# Side-chain replacements in a nanobody against a cupin type-2 domain-containing protein

Target, cupin type-2 domain-containing protein (possibly a single domain of it): MTYVHSRGEILVGKIIHYTQVPRVPVTNAHKTWIRVLISKDDGAITYIMRIFEIEPEGYIPRHKHPWEHEIFVLEGEGLITMDEEEHMVRAGMAVFIPPNVLHSYRNVGDGVWKFICTIPLFPTAPEEGK

Starting nanobody, numbered sequentially along the chain: QVQLQESGGGLVQSGGSLRLSCAASRNILSTHSMGWYRQAPGNQRELVASIDKEGDTEYVDSVKGRFTISRDIAENTVYLQMNSLNPEDTAVYYCKGVDADVINFYFYWGKGTQVTVSS

The predicted pose of the binder on its target:
Amino acid sequence: MTYVHSRGEILVGKIIHYTQVPRVPVTNAHKTWIRVLISKDDGAITYIMRIFEIEPEGYIPRHKHPWEHEIFVLEGEGLITMDEEEHMVRAGMAVFIPPNVLHSYRNVGDGVWKFICTIPLFPTAPEEGK
Amino acid sequence: QVQLQESGGGLVQSGGSLRLSCAASRNILSTHSMGWYRQAPGNQRELVASIDKEGDTEYVDSVKGRFTISRDIAENTVYLQMNSLNPEDTAVYYCKGVDADVINFYFYWGKGTQVTVSS
């Protein structure tokens, strides 16, 4: 099924199981993989939808950026730090991380920690090809 | 800029074999995860096989045992050996490169190479 975008682009909807997008190791993180499920490549104009998979003892170190995260935990449990506050989260929980808040992720459980993470395209769009 | 160029596609009879190559314009295989995708007319583009920067591989069930992804880091080339081909493998095959770090991620796609499997 195809749709024509208002700017003349042909948009094709996308229905896939998330495991059909290969996971990619995240550089400068530990035991952490990302699957970019829906992005600009698919014709998305507002959001990028990603899944993170963090194995036990895995982590994403403290960082910040000018865009927010909207997170939904699919499986497992982990520790999210926002500024100086630590928050334990588990499957079924939603998390909002505001822009420019220093944050980190650590899998403190025994199984894989999986969560959906949605970020805005603008101003966060990755630089493709450069 | 990274450019990816696929080659090795063509017409082959059912049961035959083809080897696809994906040449990268820069030395990226030690830092990027690479993958082969395919798209048949009227279908979504789908993963076939991937190899990450550590050399770990994944395959979709429909190609396991028939296809093998590999790479030559020194030659900046990723390969897809396709054996026991059948008409359902007919598609345009695309090479994809992915670099992801804590904040950013980058994708690169090749232009694709046609594989046609006749009965």
């Amino acid at each position: 099924m195809t749709y024509v975008h208002s700017r003349g682009e042909i948009l094709v909807g996308k229905i896939i199981h998330y495991t059909q997008v290969p996971r990619v190791p995240v550089t400068n993180a530990h035991k952490t993989w990302i699957r970019v499920l829906i992005s600009k490549d698919d014709g998305a104009i507002t959001y990028i939808m990603r899944i993170f998979e963090i194995e036990p003892e895995g982590y994403i170190p403290r960082h910040k950026h000018p865009w927010e995260h909207e997170i939904f935990v699919l499986e497992g449990e982990g520790l999210i730090t926002m500024d100086e506050e630590e928050h334990m989260v588990r499957a079924g929980m939603a998390v909002f991380i505001p822009p420019n808040v220093l944050h980190s992720y650590r899998n403190v459980g025994d199984g894989v920690w999986k969560f959906i993470c949605t970020i805005p395209l603008f101003p966060t769009a990755p630089e493709e090809g450069k | 800029q990274v450019q990816l160029q696929e080659s090795g596609g063509g017409l082959v009879q059912s049961g035959g074999s083809l080897r696809l190559s994906c040449a990268a314009s820069r030395n990226i295989l030690s830092t990027h995860s690479m993958g082969w995708y395919r798209q048949a007319p009227g279908n979504q583009r789908e993963l076939v096989a991937s190899i990450d920067k550590e050399g770990d591989t994944e395959y979709v069930d429909s190609v396991k045992g028939r296809f093998t992804i590999s790479r030559d880091i020194a030659e900046n080339t990723v390969y897809l050996q396709m054996n026991s081909l059948n008409p359902e493998d007919t598609a345009v095959y695309y090479c994809k490169g992915v670099d992801a770090d804590v904040i950013n991620f980058y994708f690169y796609w090749g232009k694709g190479t046609q594989v046609t499997v006749s009965s």

All structures and outcomes described here were predicted by computation, and none was measured.

## Round 1: alanine 100 to leucine

Ala100, in the nanobody's CDR3 loop, hydrogen-bonded through its backbone to target Thr27. Replacing it with leucine was predicted to diminish binding sharply, and no reliable pose emerged. Leucine has the same backbone groups, so its larger side chain probably crowded a spot where the two chains had to lie close together.

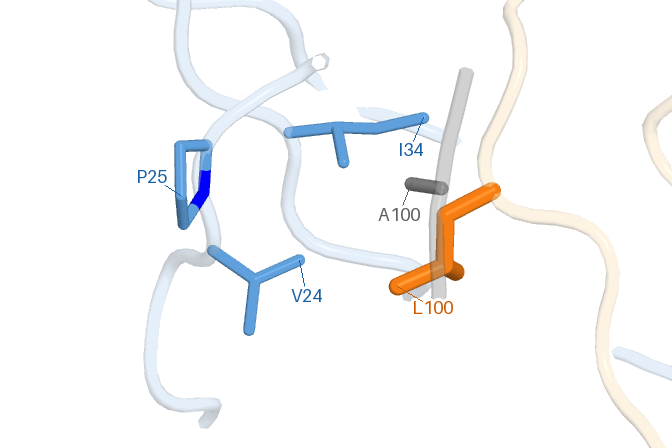
Alanine 100 to leucine near target Val24, Pro25 and Ile34, with the old side chain gray, the new one orange and target residues blue. Only one of the repeated predictions is pictured each time, with dashes for its possible hydrogen bonds; the text counts only contacts that most of the models share.

## Round 2: lysine 96 to valine and tyrosine 106 to alanine

In CDR3, Lys96 only grazed target Asp41, and Tyr106 only grazed target Glu128. The pair brought a large predicted loss and left the binding mode uncertain. Such faint contacts did not explain the result, although either residue may have supported the loop's shape.

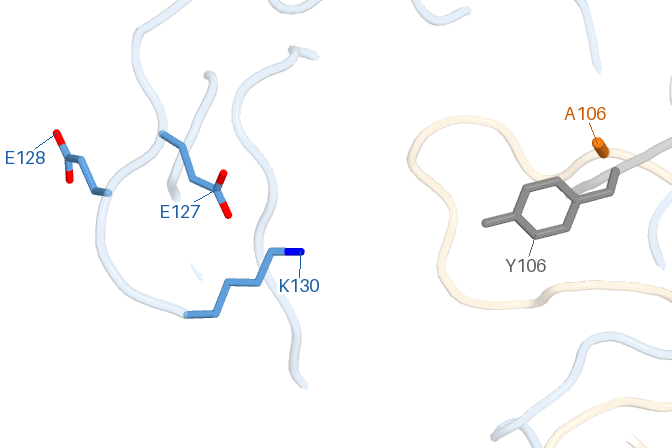
Tyrosine 106 to alanine near target Glu127, Glu128 and Lys130.

## Round 3: serine 50 to proline and tyrosine 108 to lysine

Ser50 in CDR2 rested against target Pro22, and Tyr108 in CDR3 against target Gly129. Predicted binding stayed about the same, and the starting nanobody remained the working design. The variant adopted a different pose, in which Lys108 formed a salt bridge with target Asp41 and Pro50 brushed target Thr27. The new charge pair may have offset the contacts given up.

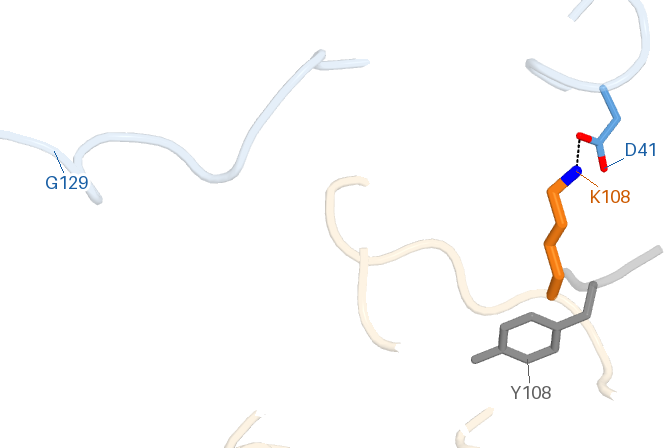
Tyrosine 108 to lysine with target Asp41 and Gly129.

## Round 4: phenylalanine 105 to asparagine

The ring of Phe105 in CDR3 lay against Val36, Ile48 and Arg50 on the target's strands. Asparagine was predicted to diminish binding greatly, and the complex could not be modelled with confidence. A short, polar amide was probably a poor cover for the nonpolar valine and isoleucine.

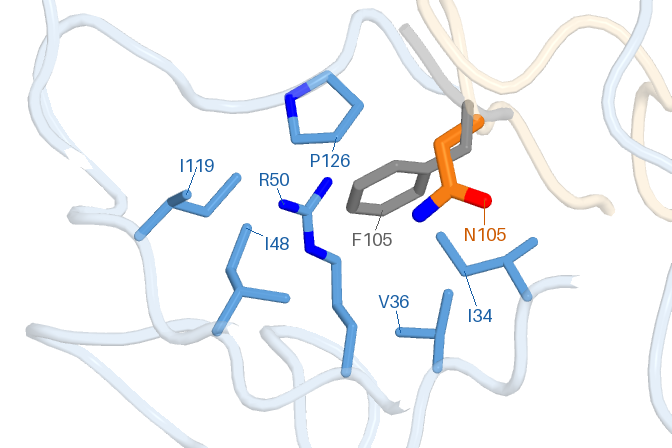
Phenylalanine 105 to asparagine, overlaid on the earlier pose, with target Val36, Ile48 and Arg50.

## Round 5: alanine 100 to phenylalanine and phenylalanine 107 to tyrosine

Ala100 held the backbone link to target Thr27, while Phe107 in CDR3 contacted target Val36 and Asp41. A large predicted loss followed, with no dependable pose. Crowding at position 100 would agree with round 1, but the hydroxyl added at 107 could also have contributed.

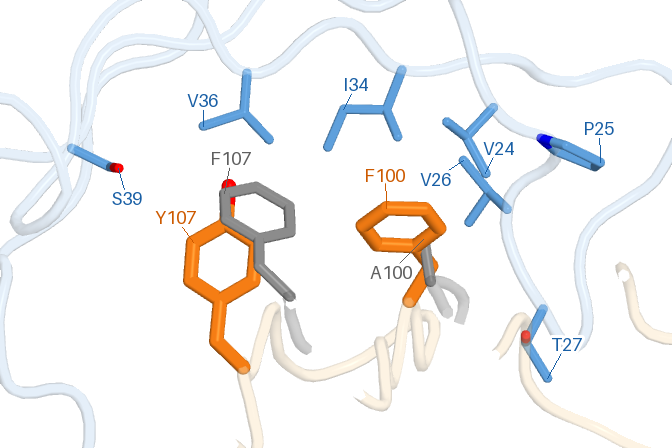
Alanine 100 to phenylalanine and phenylalanine 107 to tyrosine near target Val24, Thr27 and Val36.

## Round 6: valine 102 to aspartate and phenylalanine 107 to lysine

Val102 in CDR3 made a backbone hydrogen bond with target Thr27 and nestled among target Asn28, Ile60, Pro61 and His63. Phe107 lay on target Val36 and Asp41. Together, the replacements were predicted to diminish binding severely, and the nanobody's placement became uncertain. Both put charges against partly nonpolar surfaces, where shedding water was likely costly.

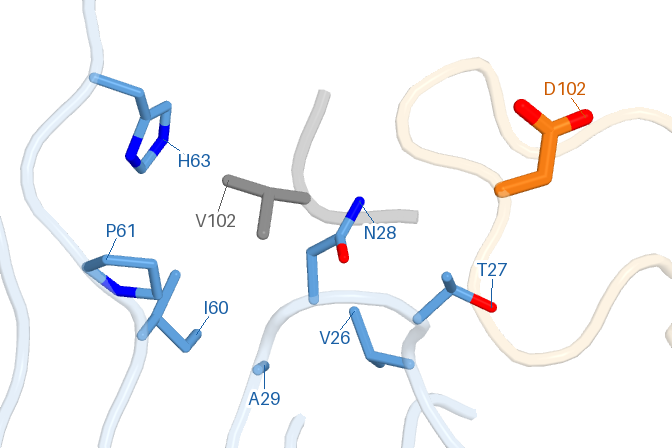
Valine 102 to aspartate, overlaid on the earlier pose, among target Asn28, Ile60, Pro61 and His63.

## Round 7: aspartate 52 to arginine, lysine 53 to threonine, glutamate 58 to tryptophan and alanine 100 to histidine

In CDR2, Asp52 and Lys53 contacted target Pro25, and Glu58 skimmed target Pro22 and Arg23. Lys53 and CDR3's Ala100 both hydrogen-bonded to target Thr27. The predicted loss was large, and no trustworthy pose was found. Bulk at position 100 was again a plausible cause, though it could not be separated from the CDR2 changes.

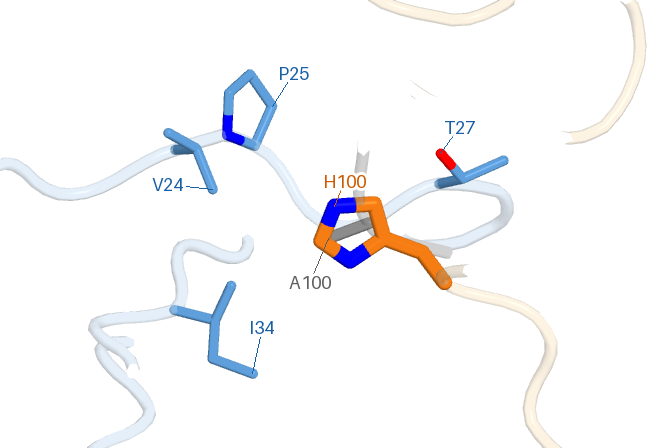
Alanine 100 to histidine near target Val24, Pro25, Thr27 and Ile34.

## Round 8: phenylalanine 107 to tyrosine and tyrosine 108 to isoleucine

These CDR3 neighbors touched target Val36 and Asp41 (Phe107) and target Gly129 (Tyr108). Changing both produced a steep predicted loss without a settled pose. Tyrosine at 107 had now appeared in two such losses, suggesting little room for its hydroxyl, but neither round tested it alone.

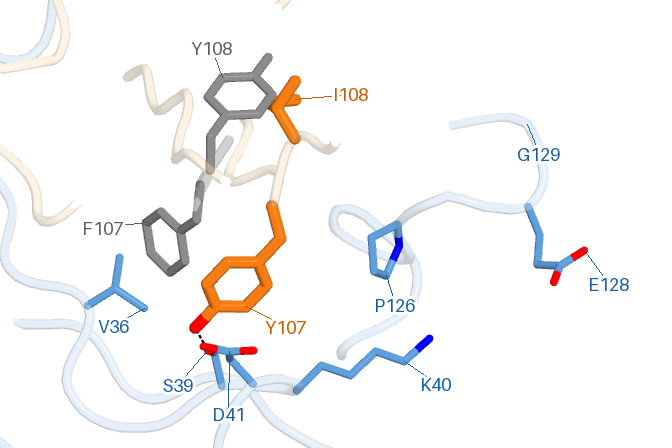
Phenylalanine 107 to tyrosine and tyrosine 108 to isoleucine near target Val36, Asp41 and Gly129.

## Round 9: aspartate 52 to tyrosine

Asp52 in CDR2 sat against target Pro25. Tyrosine was predicted to diminish binding, though less drastically than the earlier losses, and its pose was unreliable. Aromatic rings often stack well on proline, but this position may have lacked the space or needed the aspartate to shape CDR2.

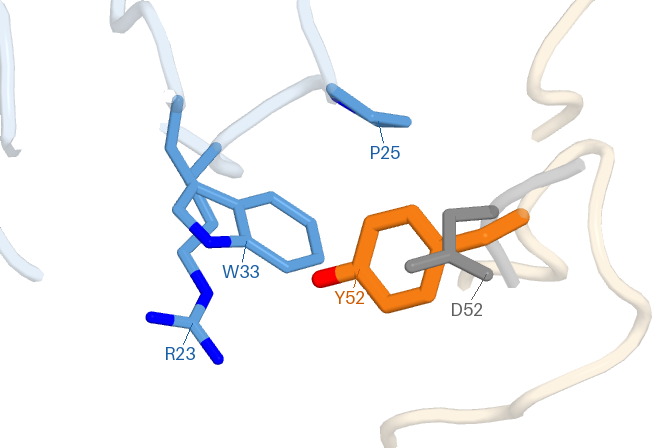
Aspartate 52 to tyrosine near target Arg23, Pro25 and Trp33.

## Round 10: serine 33 to threonine, lysine 96 to aspartate, valine 102 to isoleucine and tyrosine 106 to phenylalanine

Ser33 in CDR1 contacted target Val24, and Val102 occupied the site around target Ile60. Lys96 and Tyr106 made marginal contact with target Asp41 and Glu128, respectively. The set gave a large predicted loss and no credible pose. Three replacements were conservative, whereas the fourth reversed a charge near target Asp41. Repulsion there was one possible but untested explanation.

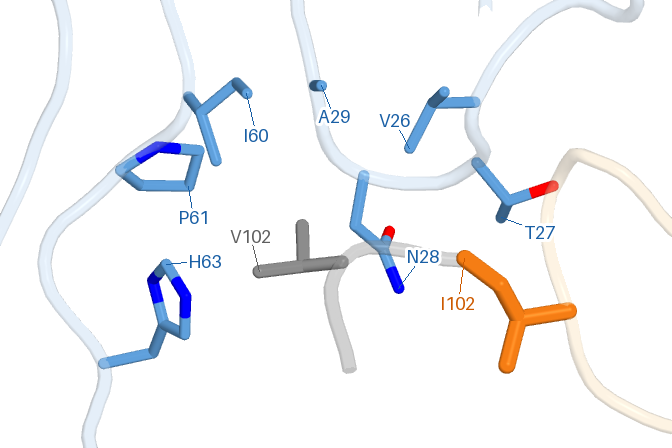
Valine 102 to isoleucine, overlaid on the earlier pose, among target Asn28, Ile60, Pro61 and His63.

## Round 11: tyrosine 108 to tryptophan

Tyr108 leaned on Gly129, near the target's C-terminus. Tryptophan left predicted binding essentially unchanged and was not kept. The larger ring reached target Lys130 as well, while the nanobody's Ile103 lost contact with target His63. Extra contact with a probably mobile chain end seemed to be worth little.

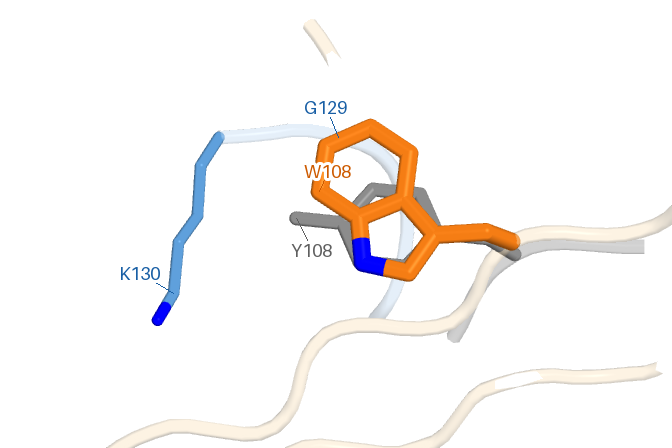
Tyrosine 108 to tryptophan with target Gly129 and Lys130.

## Round 12: aspartate 101 to glycine and tyrosine 108 to threonine

Asp101 in CDR3 rested on target Thr27, and Tyr108 on target Gly129. This combination was predicted to diminish binding greatly, leaving the pose unresolved. Glycine may have loosened the backbone between the hydrogen-bonding residues 100 and 102, although a cost from threonine could not be excluded.

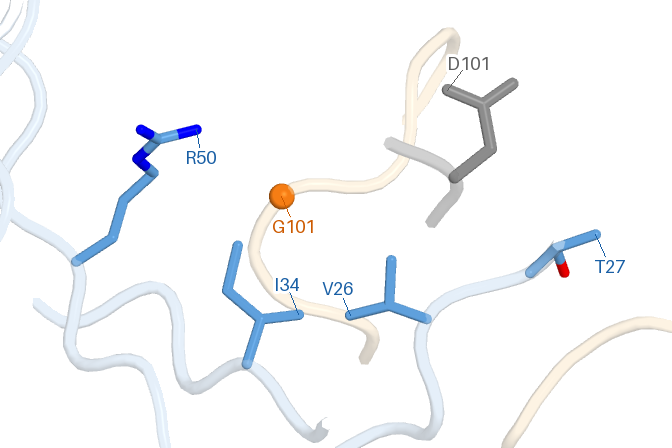
Aspartate 101 to glycine, overlaid on the earlier pose, near target Val26, Thr27, Ile34 and Arg50.

## Round 13: valine 102 to isoleucine and asparagine 104 to arginine

Val102 bonded to the backbone of target Thr27 and contacted target Asn28, Ile60, Pro61 and His63. Asn104, also in CDR3, had no persistent partner. The pair was predicted to boost binding, and both replacements entered the working design.

Ile102 kept those packing contacts and added target Ala29 but no longer made the backbone bond, while Arg104 found no lasting contact. Ile103 also lost target His63, and Phe105 lost target Arg50. Isoleucine's extra carbon may have filled the site better, though arginine's share was unknown. The gain suggested that isoleucine alone had not caused the loss in round 10.

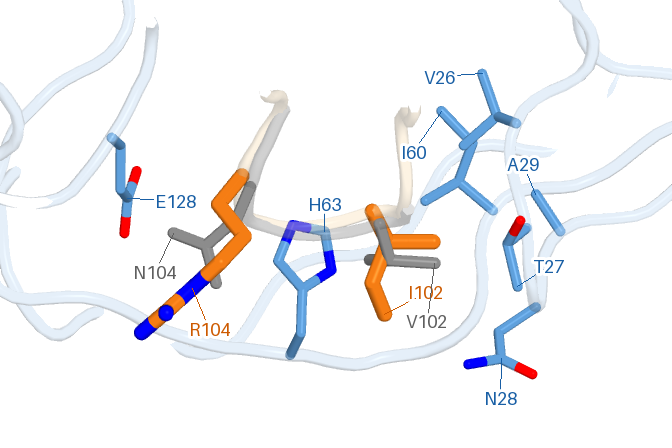
Valine 102 to isoleucine and asparagine 104 to arginine with target Asn28, Ala29, Ile60, His63 and Glu128.

## Round 14: serine 50 to glutamine and aspartate 101 to serine

Ser50 touched target Pro22, and Asp101 touched target Thr27. The result was neither a predicted gain nor a predicted loss, so the working design stood. Gln50 retained Pro22 and hydrogen-bonded to the backbone of target Arg23, while Ser101 only brushed target Val26 and Thr27. Elsewhere, framework Trp109 gained packing against target Asp41, and Ile102 lost target Ala29. These small changes may have cancelled out.

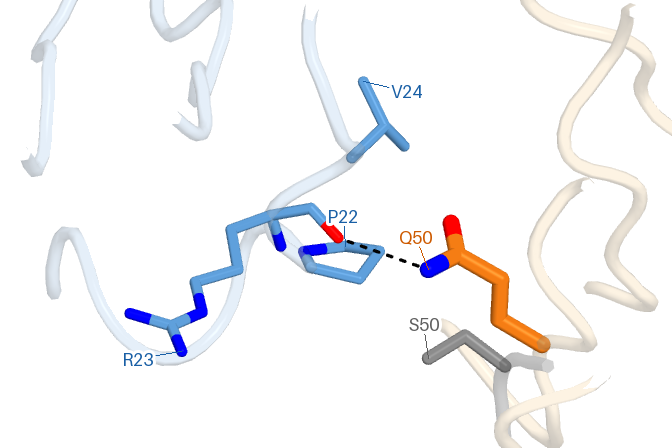
Serine 50 to glutamine with target Pro22, Arg23 and Val24.

## Round 15: serine 50 to phenylalanine, threonine 57 to isoleucine, aspartate 99 to valine and isoleucine 103 to tyrosine

In CDR2, Ser50 contacted target Pro22, and Thr57 had no regular partner. In CDR3, Asp99 grazed target Thr27, and Ile103 lay on target Trp67. The four replacements yielded a predicted gain and were all carried forward.

Phe50 spanned target Pro22 and Val24, and Tyr103 settled against target His63 and His65, while Ile57 and Val99 made no sustained contact. The nanobody's Glu54 and Phe105 picked up target Pro25 and Ser39, respectively. Lys53 lost its hydrogen bond to target Thr27, and Ile102 lost target Ala29. The two new rings, one on a nonpolar stretch and one beside histidines, were the likeliest contributors, but neither was tested alone.

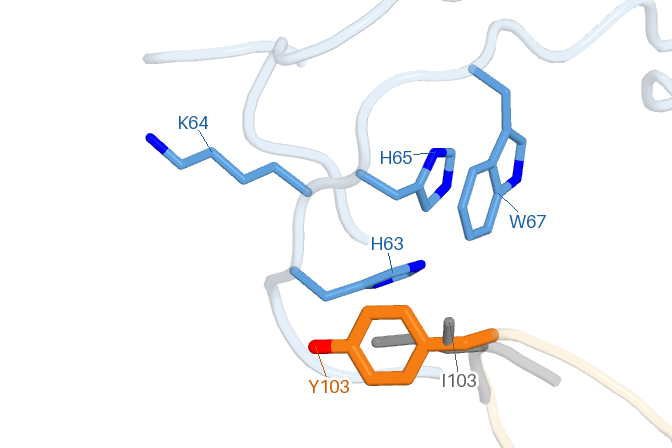
Isoleucine 103 to tyrosine with target His63, Lys64, His65 and Trp67.

## Round 16: glutamate 54 to tyrosine

Glu54 in CDR2 lay against target Pro25. With tyrosine, predicted binding held level, and the replacement was not adopted. Tyr54 touched the same proline, and Lys53 regained its hydrogen bond to target Thr27. The position appeared tolerant, perhaps because it was largely exposed to solvent.

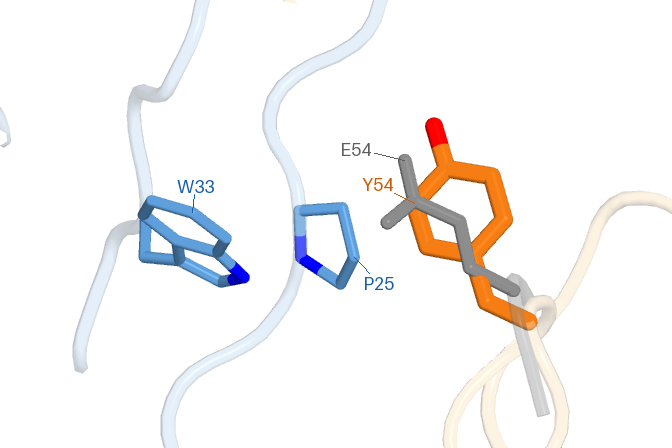
Glutamate 54 to tyrosine with target Pro25 and Trp33.

## Round 17: isoleucine 102 to histidine, tyrosine 103 to tryptophan, arginine 104 to valine and phenylalanine 105 to isoleucine

Ile102 contacted target Asn28, Ile60 and His63, and Tyr103 contacted target His63 and His65. Arg104 had no stable partner, and Phe105 covered target Val36, Ser39 and Ile48. Replacing this whole stretch was predicted to diminish binding sharply.

His102 and Trp103 both lacked the contact with target His63, although Trp103 reached target Trp67. Val104 remained unpartnered, and Ile105 shifted to target Ile34 and Val36, giving up Ser39 and Ile48. A new salt bridge from Lys96 to target Asp41 did not compensate. The loop probably fitted less well, but no single replacement could be blamed.

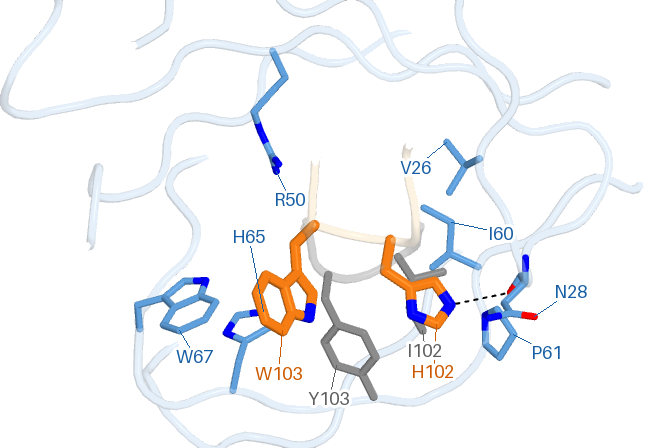
Isoleucine 102 to histidine and tyrosine 103 to tryptophan near target Asn28, Ile60, His65 and Trp67.

## Round 18: phenylalanine 105 to histidine

Phe105 lay across target Val36, Ser39 and Ile48. Histidine was predicted to boost binding and joined the working design. It kept Val36 and Ile48 but dropped Ser39, so the contacts did not account for the gain. Set beside the losses with asparagine and, amid other changes, isoleucine, the result suggested that a flat aromatic ring mattered here more than hydrophobicity alone.

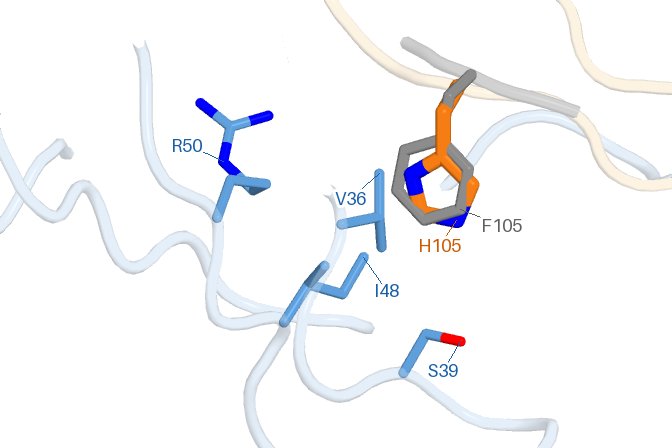
Phenylalanine 105 to histidine with target Val36, Ser39, Ile48 and Arg50.

## The resulting design and the target's preferences

The best design came from round 18 and showed a large predicted gain over the start, with a confidently modelled interface. It carried Phe50, Ile57, Val99, Ile102, Tyr103, Arg104 and His105. In this complex, Tyr103 also reached target Trp67, and Arg104 lay against target Trp67 and Pro126.

Final nanobody: QVQLQESGGGLVQSGGSLRLSCAASRNILSTHSMGWYRQAPGNQRELVAFIDKEGDIEYVDSVKGRFTISRDIAENTVYLQMNSLNPEDTAVYYCKGVVADIYRHYFYWGKGTQVTVSS

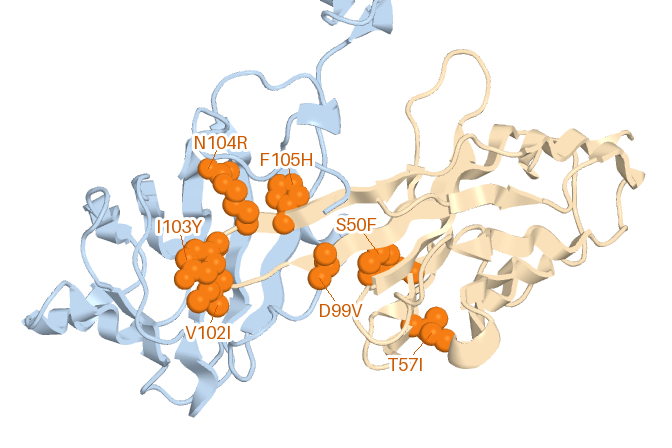
The whole final complex, with the target pale blue, the nanobody pale orange and side chains that differ from the start shown as orange spheres.

The predictions favored an interface carried mainly by CDR3. They favored a small alanine at 100, with its backbone bonded to target Thr27, and a branched nonpolar residue at 102 against target Ile60 and His63. The best design placed tyrosine at 103 beside target His63, His65 and Trp67. An aromatic ring at 105, preferably histidine, covered target Val36 and Ile48, while Phe107 and Trp109 engaged target Asp41. A second patch, target Pro22, Val24 and Pro25, was met by Ser33, Leu47, Phe50, residues 52 to 54 and Val98. Added bulk at 54 or 108 brought no predicted benefit.

The clearest things to avoid, each a predicted loss on its own, were leucine at 100, asparagine at 105 and tyrosine at 52. On the weaker evidence of combined replacements, the predictions also disfavored rings at 100, glycine at 101, aspartate or histidine at 102, and replacing Lys96 or Phe107.